Biochemist: The target is a bacterial protein containing a HicB-like antitoxin domain: MRKITYFAVFEPSVDGAFGVYFPDLPGCISIGDNFLHARGMATEALGLHLWGMEKDNNIIPVPAQPPFNDIPTGSIIVPITVFPEVVKNEMDNRSVKTNITLPAWLKDLAEKQGVNFSQITQAALKEYLGVDRP

The starting minibinder is: MKSKYNFKFEPDGDKVKVSYKGEEIARLEFFPNEKGKVNVYLVSAKDGIYFGPNEISKEEAEEVKKTGVLKLPDISQELFNELLDYIAEEHFR

The predicted pose of the binder on its target:
């Protein structure tokens, strides 16, 4: 499975939190309350950033290696690895809220029967579109 | 030096290898900077995490590459020793 690694710069603050940015990816930033939390947040931010770039057909920068210019003393430079296919699958399977409008009689009847609107809607769409995914 | 553990520092070309319990746990890497000095990073062997930089003179950097001995001002030395302890503990976790 394809993986991509970019180095992130973790800048500590006096309260033990970290601000995180990726030198290769302007605008890819995150914050964590401590080092472990910051690594998790950076991983999520990187995955979403690359997913958005690929969705928009942007050119993905080649990852650079340390050193980077103008790194504050006390910083930590951490390799962050993501798997773009895993992120894409997570984004594709994410439940999103969608509003529907129904005739009142139909809505009332369905509710009296204990209908799960989400499940029925998904099943109907999958059948109409000819797809077979969870 | 106020480290919890005894580390072995060995010159290794342009770098310095740092070992504990017979394994390389870190290394020192040296990068010239625009001020005419050298940035020294402590790099974990397991995760490839770069801690630093610490700025030293070119002359100091060449001496460290030959001896494996890095001397920093007291506060920076304490932080460096704490980072080594951390790296060693993470390496064997």

Where do they meet?

Structural biologist: Along the edge of a target strand. Binder Y50 hydrogen-bonds backbone to backbone with target I77, while its ring lies against F7, P66 and I77. Binder I49, F51 and F31 touch target V78, I76 and P67, respectively. All structures and binding outcomes here are computed predictions, not measurements.

Biochemist: What does Y41W do in the binder's fourth strand?

Structural biologist: It ranks better and becomes the parent sequence. Tyrosine only grazes target I71 and I77, whereas tryptophan settles against both and P67, so its larger ring probably covers this nonpolar patch more fully. Binder G52 and P53 also gain backbone hydrogen bonds to target G74 and T73.

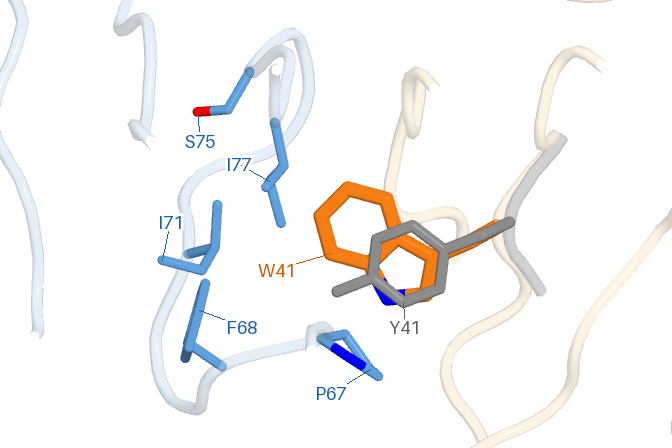
Y41W near target P67, I71 and I77, with the old side chain gray, the new one orange and target residues blue. Only one of the repeated predictions is pictured each time, with dashes for its possible hydrogen bonds; the description keeps to bonds found in a majority of the models.

Biochemist: And F51Y, in the fifth strand?

Structural biologist: That mutant is predicted to bind more weakly. Either ring rests on target I76, so the contacts don't explain the difference. The added hydroxyl may be unwelcome beside a hydrophobic side chain.

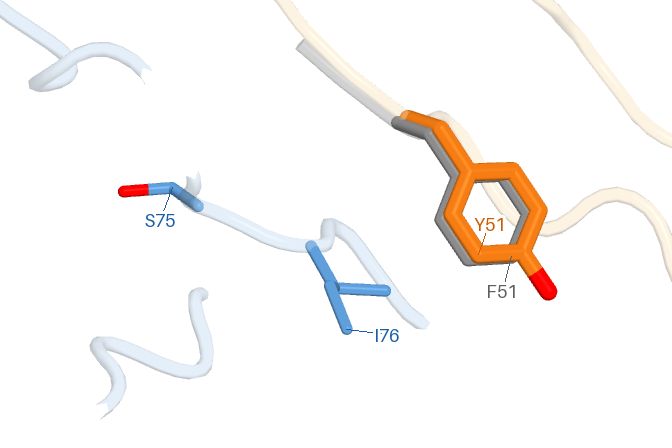
F51Y beside target S75 and I76.

Biochemist: What about a charge there, F51R?

Structural biologist: The calculation strongly disfavors it. Arginine hardly reaches target I76, binder W41 leaves target I71, and binder G52 loses its backbone bonds to target G74 and S75. A charge on this nonpolar spot seems to unsettle the neighboring strand pairing.

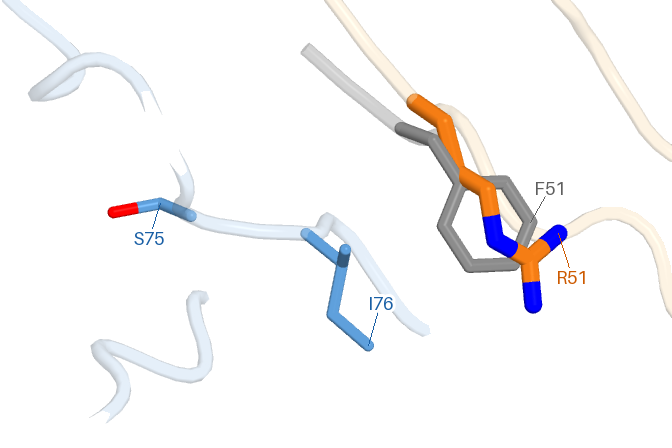
F51R beside target S75 and I76.

Biochemist: How does I49Q/F51K/P53E fare?

Structural biologist: Far worse than the parent sequence, and the model cannot place it reliably. Polar or charged groups replace the side chains that meet target V78, I76 and I71. That plausibly strips away hydrophobic contact, but no single mutation can be blamed.

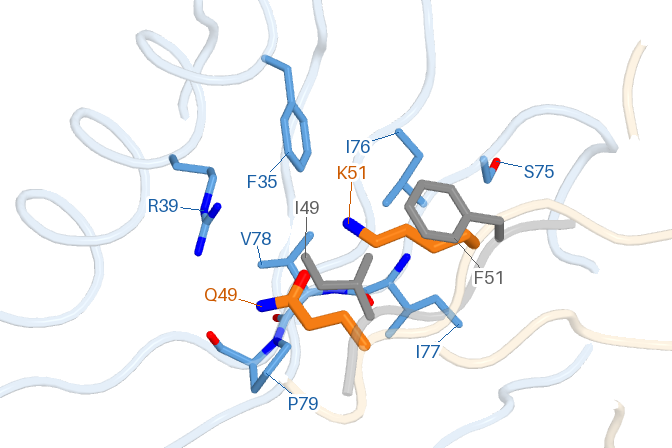
I49Q and F51K, laid onto the parent sequence's pose, near target I76, I77 and V78.

Biochemist: And P53S alone, in the loop after that strand?

Structural biologist: It is less likely to bind, by the model. Proline leans on target I71, and its backbone hydrogen-bonds to T73; serine holds neither. Binder F31 and I49 find new contacts, but W41 loses target P67 and I71, and G52 its bond to G74. Proline's rigid ring may keep this stretch aligned.

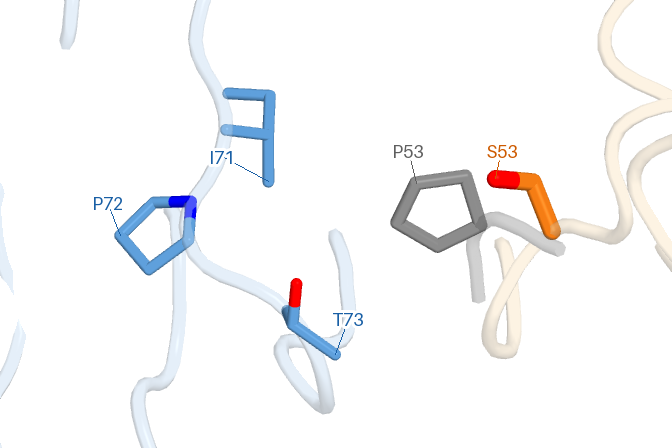
P53S near target I71, P72 and T73.

Biochemist: What happens with F31E/Y50R/N81S?

Structural biologist: It ranks far worse, with no trustworthy bound arrangement. In the parent sequence, F31 covers target P67, Y50 covers P66 and I77, and N81, in the second helix, makes no lasting contact. Trading aromatic rings for charges is the likely cost, though the mutations aren't separated.

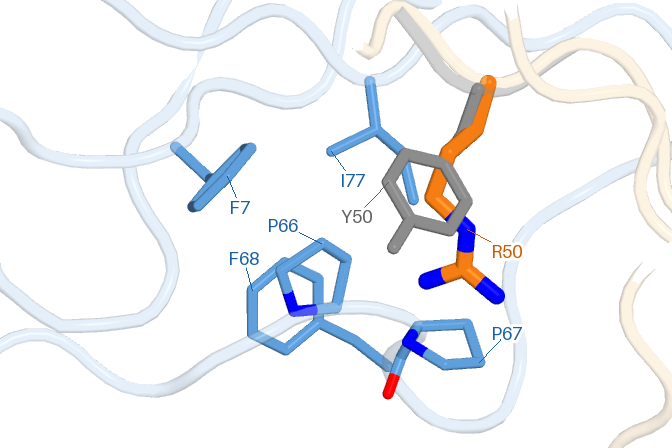
Y50R, laid onto the parent sequence's pose, near target P66, P67 and I77.

Biochemist: And G52L?

Structural biologist: Predicted binding is much weaker, and the pose becomes uncertain. Binder G52 pairs its backbone with target G74 and S75. I infer that this close approach needs glycine's small size or backbone freedom, and leucine offers neither.

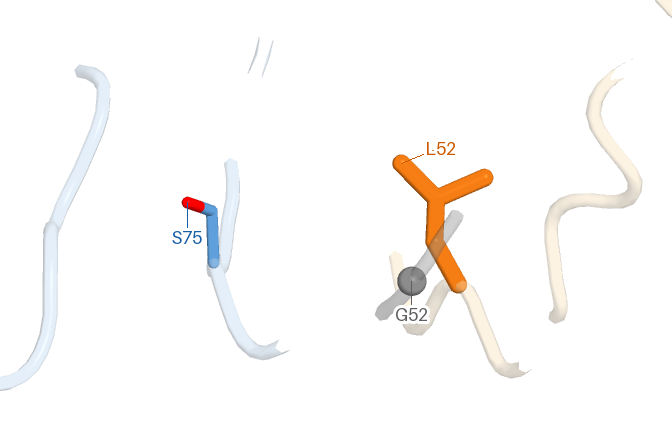
G52L, laid onto the parent sequence's pose, beside target S75.

Biochemist: How about F31M/I49L/G52A?

Structural biologist: Strongly disfavored by the calculation, again without a dependable pose. Methionine and leucine keep the nonpolar character that meets target P67 and V78, so I suspect the loss of glycine at the strand pairing. That fits G52L, but alanine's effect isn't isolated.

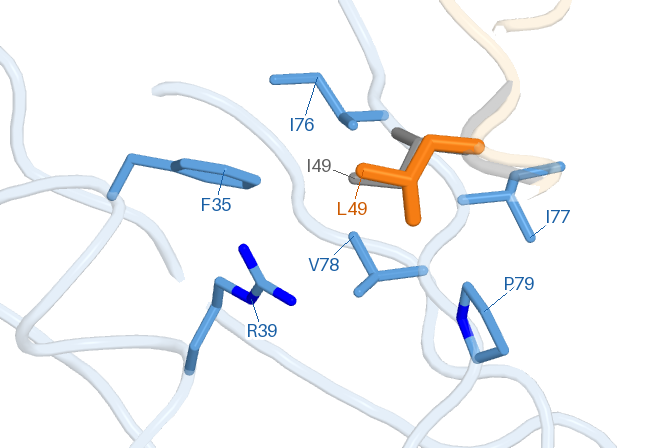
I49L, laid onto the parent sequence's pose, near target F35, R39 and V78.

Biochemist: What comes of W41Y/G48W/I49W?

Structural biologist: It is far less likely to bind, by the model. Binder W49 keeps target V78 and adds F35 and R39, but W48, like the loop glycine it replaces, only skims F7 and P79. Binder Y41 keeps target P67 while giving up I71 and I77, and hydrogen bonds around G74 and T73 rearrange. Extra bulk and new contacts don't guarantee a better fit.

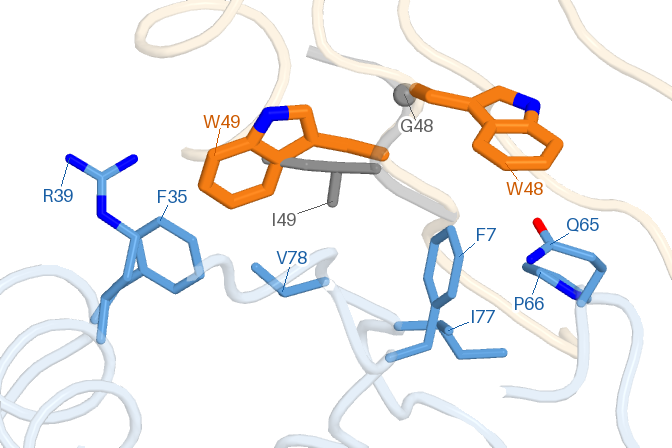
I49W and G48W near target F7, F35, R39 and V78.

Biochemist: And G48A/N54Y/L83I?

Structural biologist: The calculation favors it, making it the new parent sequence. Binder A48 rests against target F7, which glycine merely brushed. Y54, in the sixth strand, reaches target T73 and G74, and I83, in the second helix, reaches I76; neither position had a stable contact before. Binder L79 also gains target P12, while I49 loses V78. Broader nonpolar coverage may explain the gain, but credit belongs to the set.

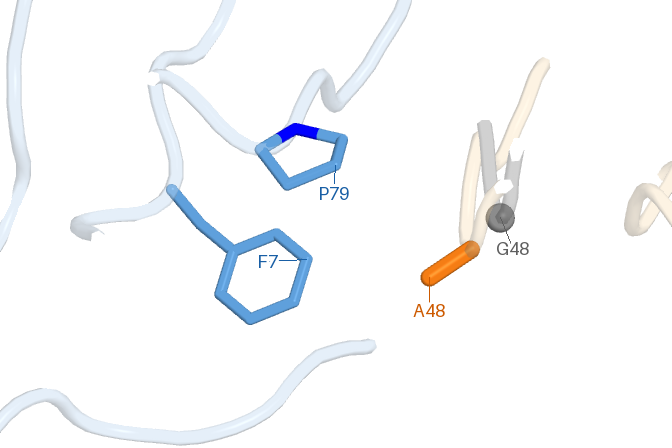
G48A near target F7 and P79.

Biochemist: What does Y50M do?

Structural biologist: It ranks worse. Methionine preserves the backbone bond to target I77 and the contacts with P66 and P67, but stops nestling against I77. A broad ring apparently spans the prolines and isoleucine better than a slender chain.

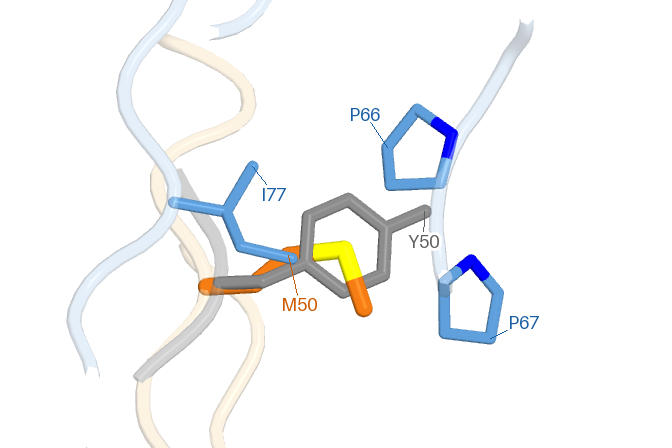
Y50M near target P66, P67 and I77.

Biochemist: And I49Q by itself?

Structural biologist: It is predicted to bind much more weakly. Isoleucine only lightly touches target I76, I77 and P79, yet with glutamine, which lies against P79, the whole pose shifts. Despite some new contacts, binder F31 and W41 lose target P67, and A48 loses F7. The branched hydrophobic side chain may help hold the strand in register.

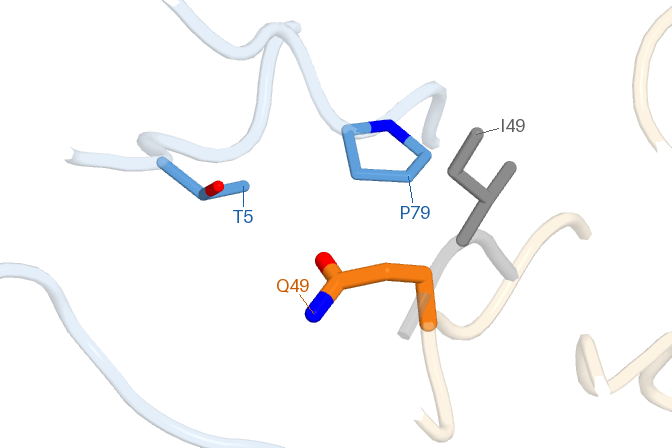
I49Q near target T5 and P79, with the old binder laid onto the new pose.

Biochemist: What about F31L, in the third strand?

Structural biologist: It ranks about the same, so the parent sequence stays. Leucine makes fainter contact with target P67 than phenylalanine does, while binder P53 gains a backbone bond to target G74. The ring seems dispensable if the replacement is a sizable nonpolar residue.

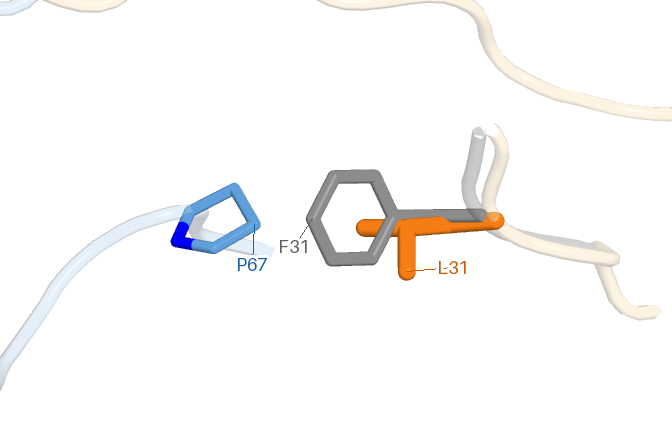
F31L beside target P67.

Biochemist: And F51V?

Structural biologist: This mutant is predicted to bind more tightly and takes over as the parent sequence. Valine only brushes target S75 and I76, where phenylalanine pressed against G74 and I76. However, binder P53 now lies against target T73 and bonds to the G74 backbone, and binder L79 reaches target F18. A compact, strand-friendly side chain may let its neighbors sit closer.

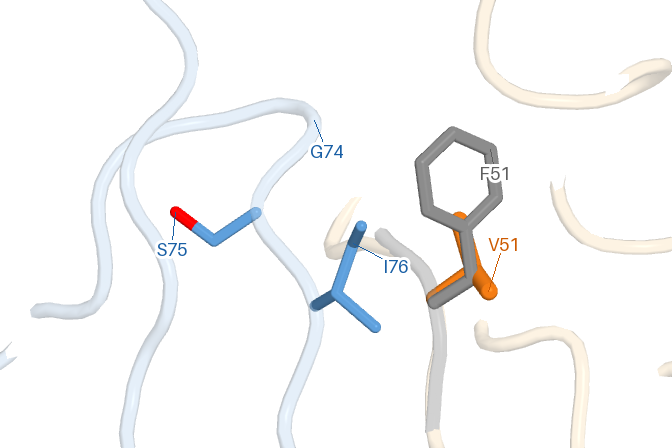
F51V near target G74, S75 and I76.

Biochemist: How does V51Q compare?

Structural biologist: The calculation disfavors it. Glutamine touches target I76 more than valine does, but binder P53 no longer rests against target T73. As with tyrosine and arginine, a polar group seems poorly suited here.

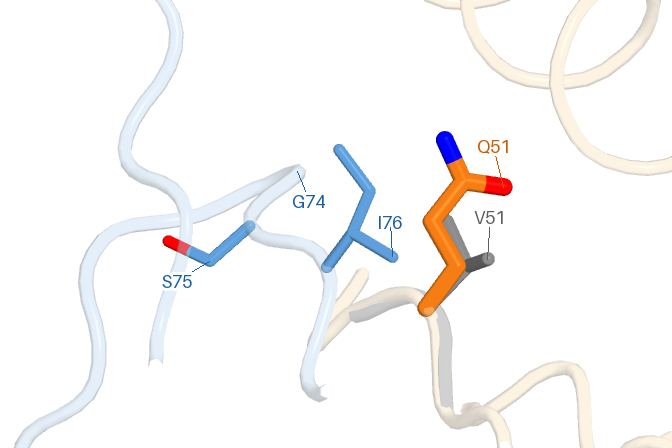
V51Q near target G74, S75 and I76.

Biochemist: And F31V/W41Y/Y50N?

Structural biologist: Less likely to bind, by the model. Binder V31 scarcely meets target P67, Y41 loses I71 and I77, and N50 loses P67 while keeping P66, I77 and its backbone bond. Binder G52 also loses its bond to target G74. Together, the smaller side chains probably leave the nonpolar patch underfilled.

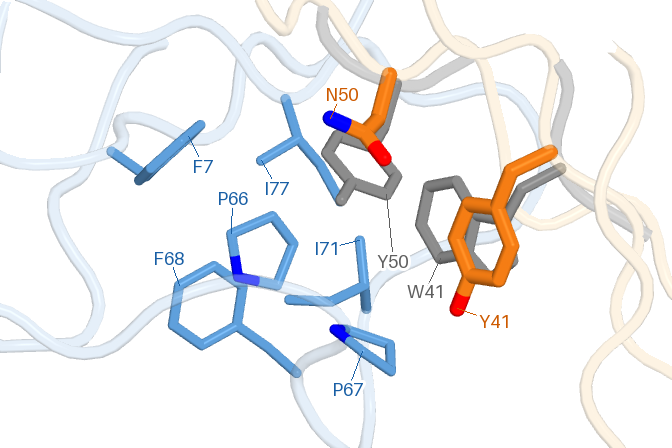
Y50N and W41Y near target P66, P67, I71 and I77.

Biochemist: What about D47G, in the loop before the fifth strand?

Structural biologist: It ranks far worse. Aspartate has just a glancing contact with target P79, and glycine has no stable one, which hardly explains so large an effect. Binder F31 and Y50 both lose target P67, so perhaps a more flexible loop positions them less well.

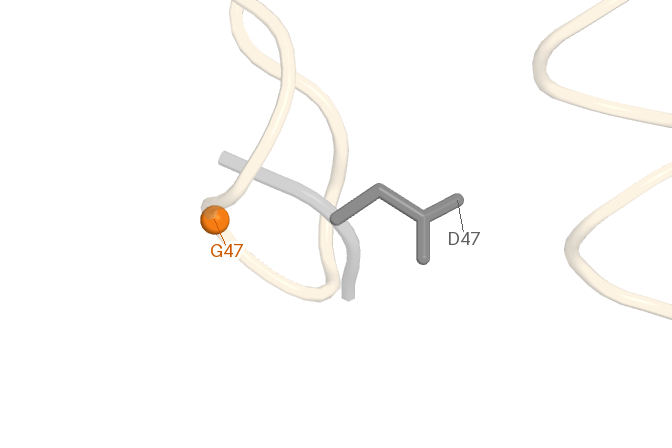
D47G with the old binder laid onto the new pose, and no target residue close enough to be drawn.

Biochemist: And A48P/Y54K/I83Y?

Structural biologist: Much weaker binding is predicted. Binder P48 only grazes target F7, K54 gives up G74, and Y83 keeps I76 but loses F35. Binder P53 and L79 shed contacts too. The fit appears to loosen in several places, so the fault can't be assigned to one mutation.

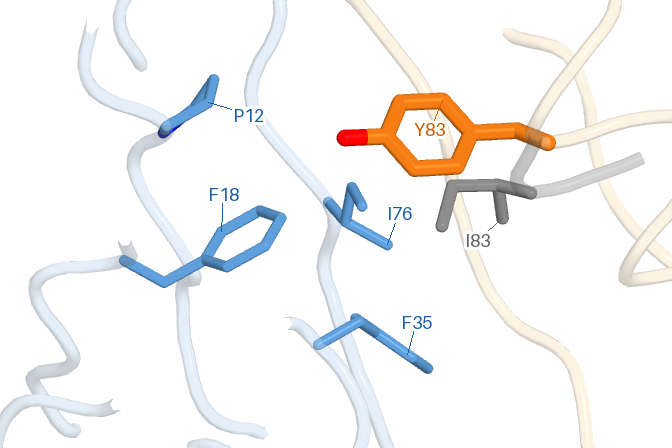
I83Y near target P12, F18, F35 and I76.

Biochemist: What does E82W do in the second helix?

Structural biologist: Its ranking is essentially unchanged, and it isn't kept. Tryptophan lies against target F35, which glutamate only skims, but the added aromatic contact brings no clear predicted benefit.

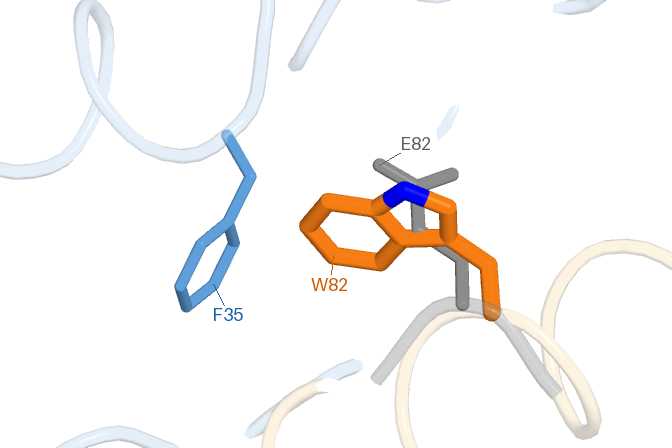
E82W beside target F35.

Biochemist: Which design comes out best overall?

Structural biologist: The one carrying Y41W/G48A/F51V/N54Y/L83I, which ranks far better than the start and has a confidently predicted interface: MKSKYNFKFEPDGDKVKVSYKGEEIARLEFFPNEKGKVNVWLVSAKDAIYVGPYEISKEEAEEVKKTGVLKLPDISQELFNEILDYIAEEHFR

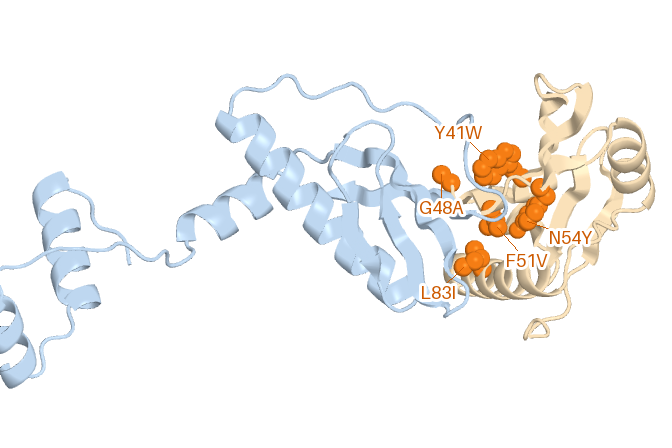
The whole final complex, with the target pale blue, the binder pale orange and side chains that differ from the start as orange spheres.

Biochemist: So what does this target want from a binder?

Structural biologist: The predictions favor backbone pairing along its exposed strand, flanked by well-fitted nonpolar side chains. Binder Y50, G52 and P53 supply the hydrogen bonds to target T73, G74, S75 and I77, with glycine preferred at 52 and proline at 53. Large aromatics at binder 41 and 50 cover target P66, P67, I71 and I77, while 31 accepts phenylalanine or leucine. Binder 51 does best with compact, nonpolar valine, and I49 and D47 are worth keeping despite their light contacts.

Binder A48, Y54 and I83 are favored as a set, meeting target F7, G74, and F35 with I76, respectively. The second helix completes the interface: binder L79 meets target P12, F18 and I76, and binder Y86 lies against target F35 and L36 and hydrogen-bonds to R39, though neither is mutated here. The calculations argue against polar or charged residues at binder 49 and 51, a side chain at 52, glycine at 47, smaller residues at 41 and 50, and bulk added merely to make more contact.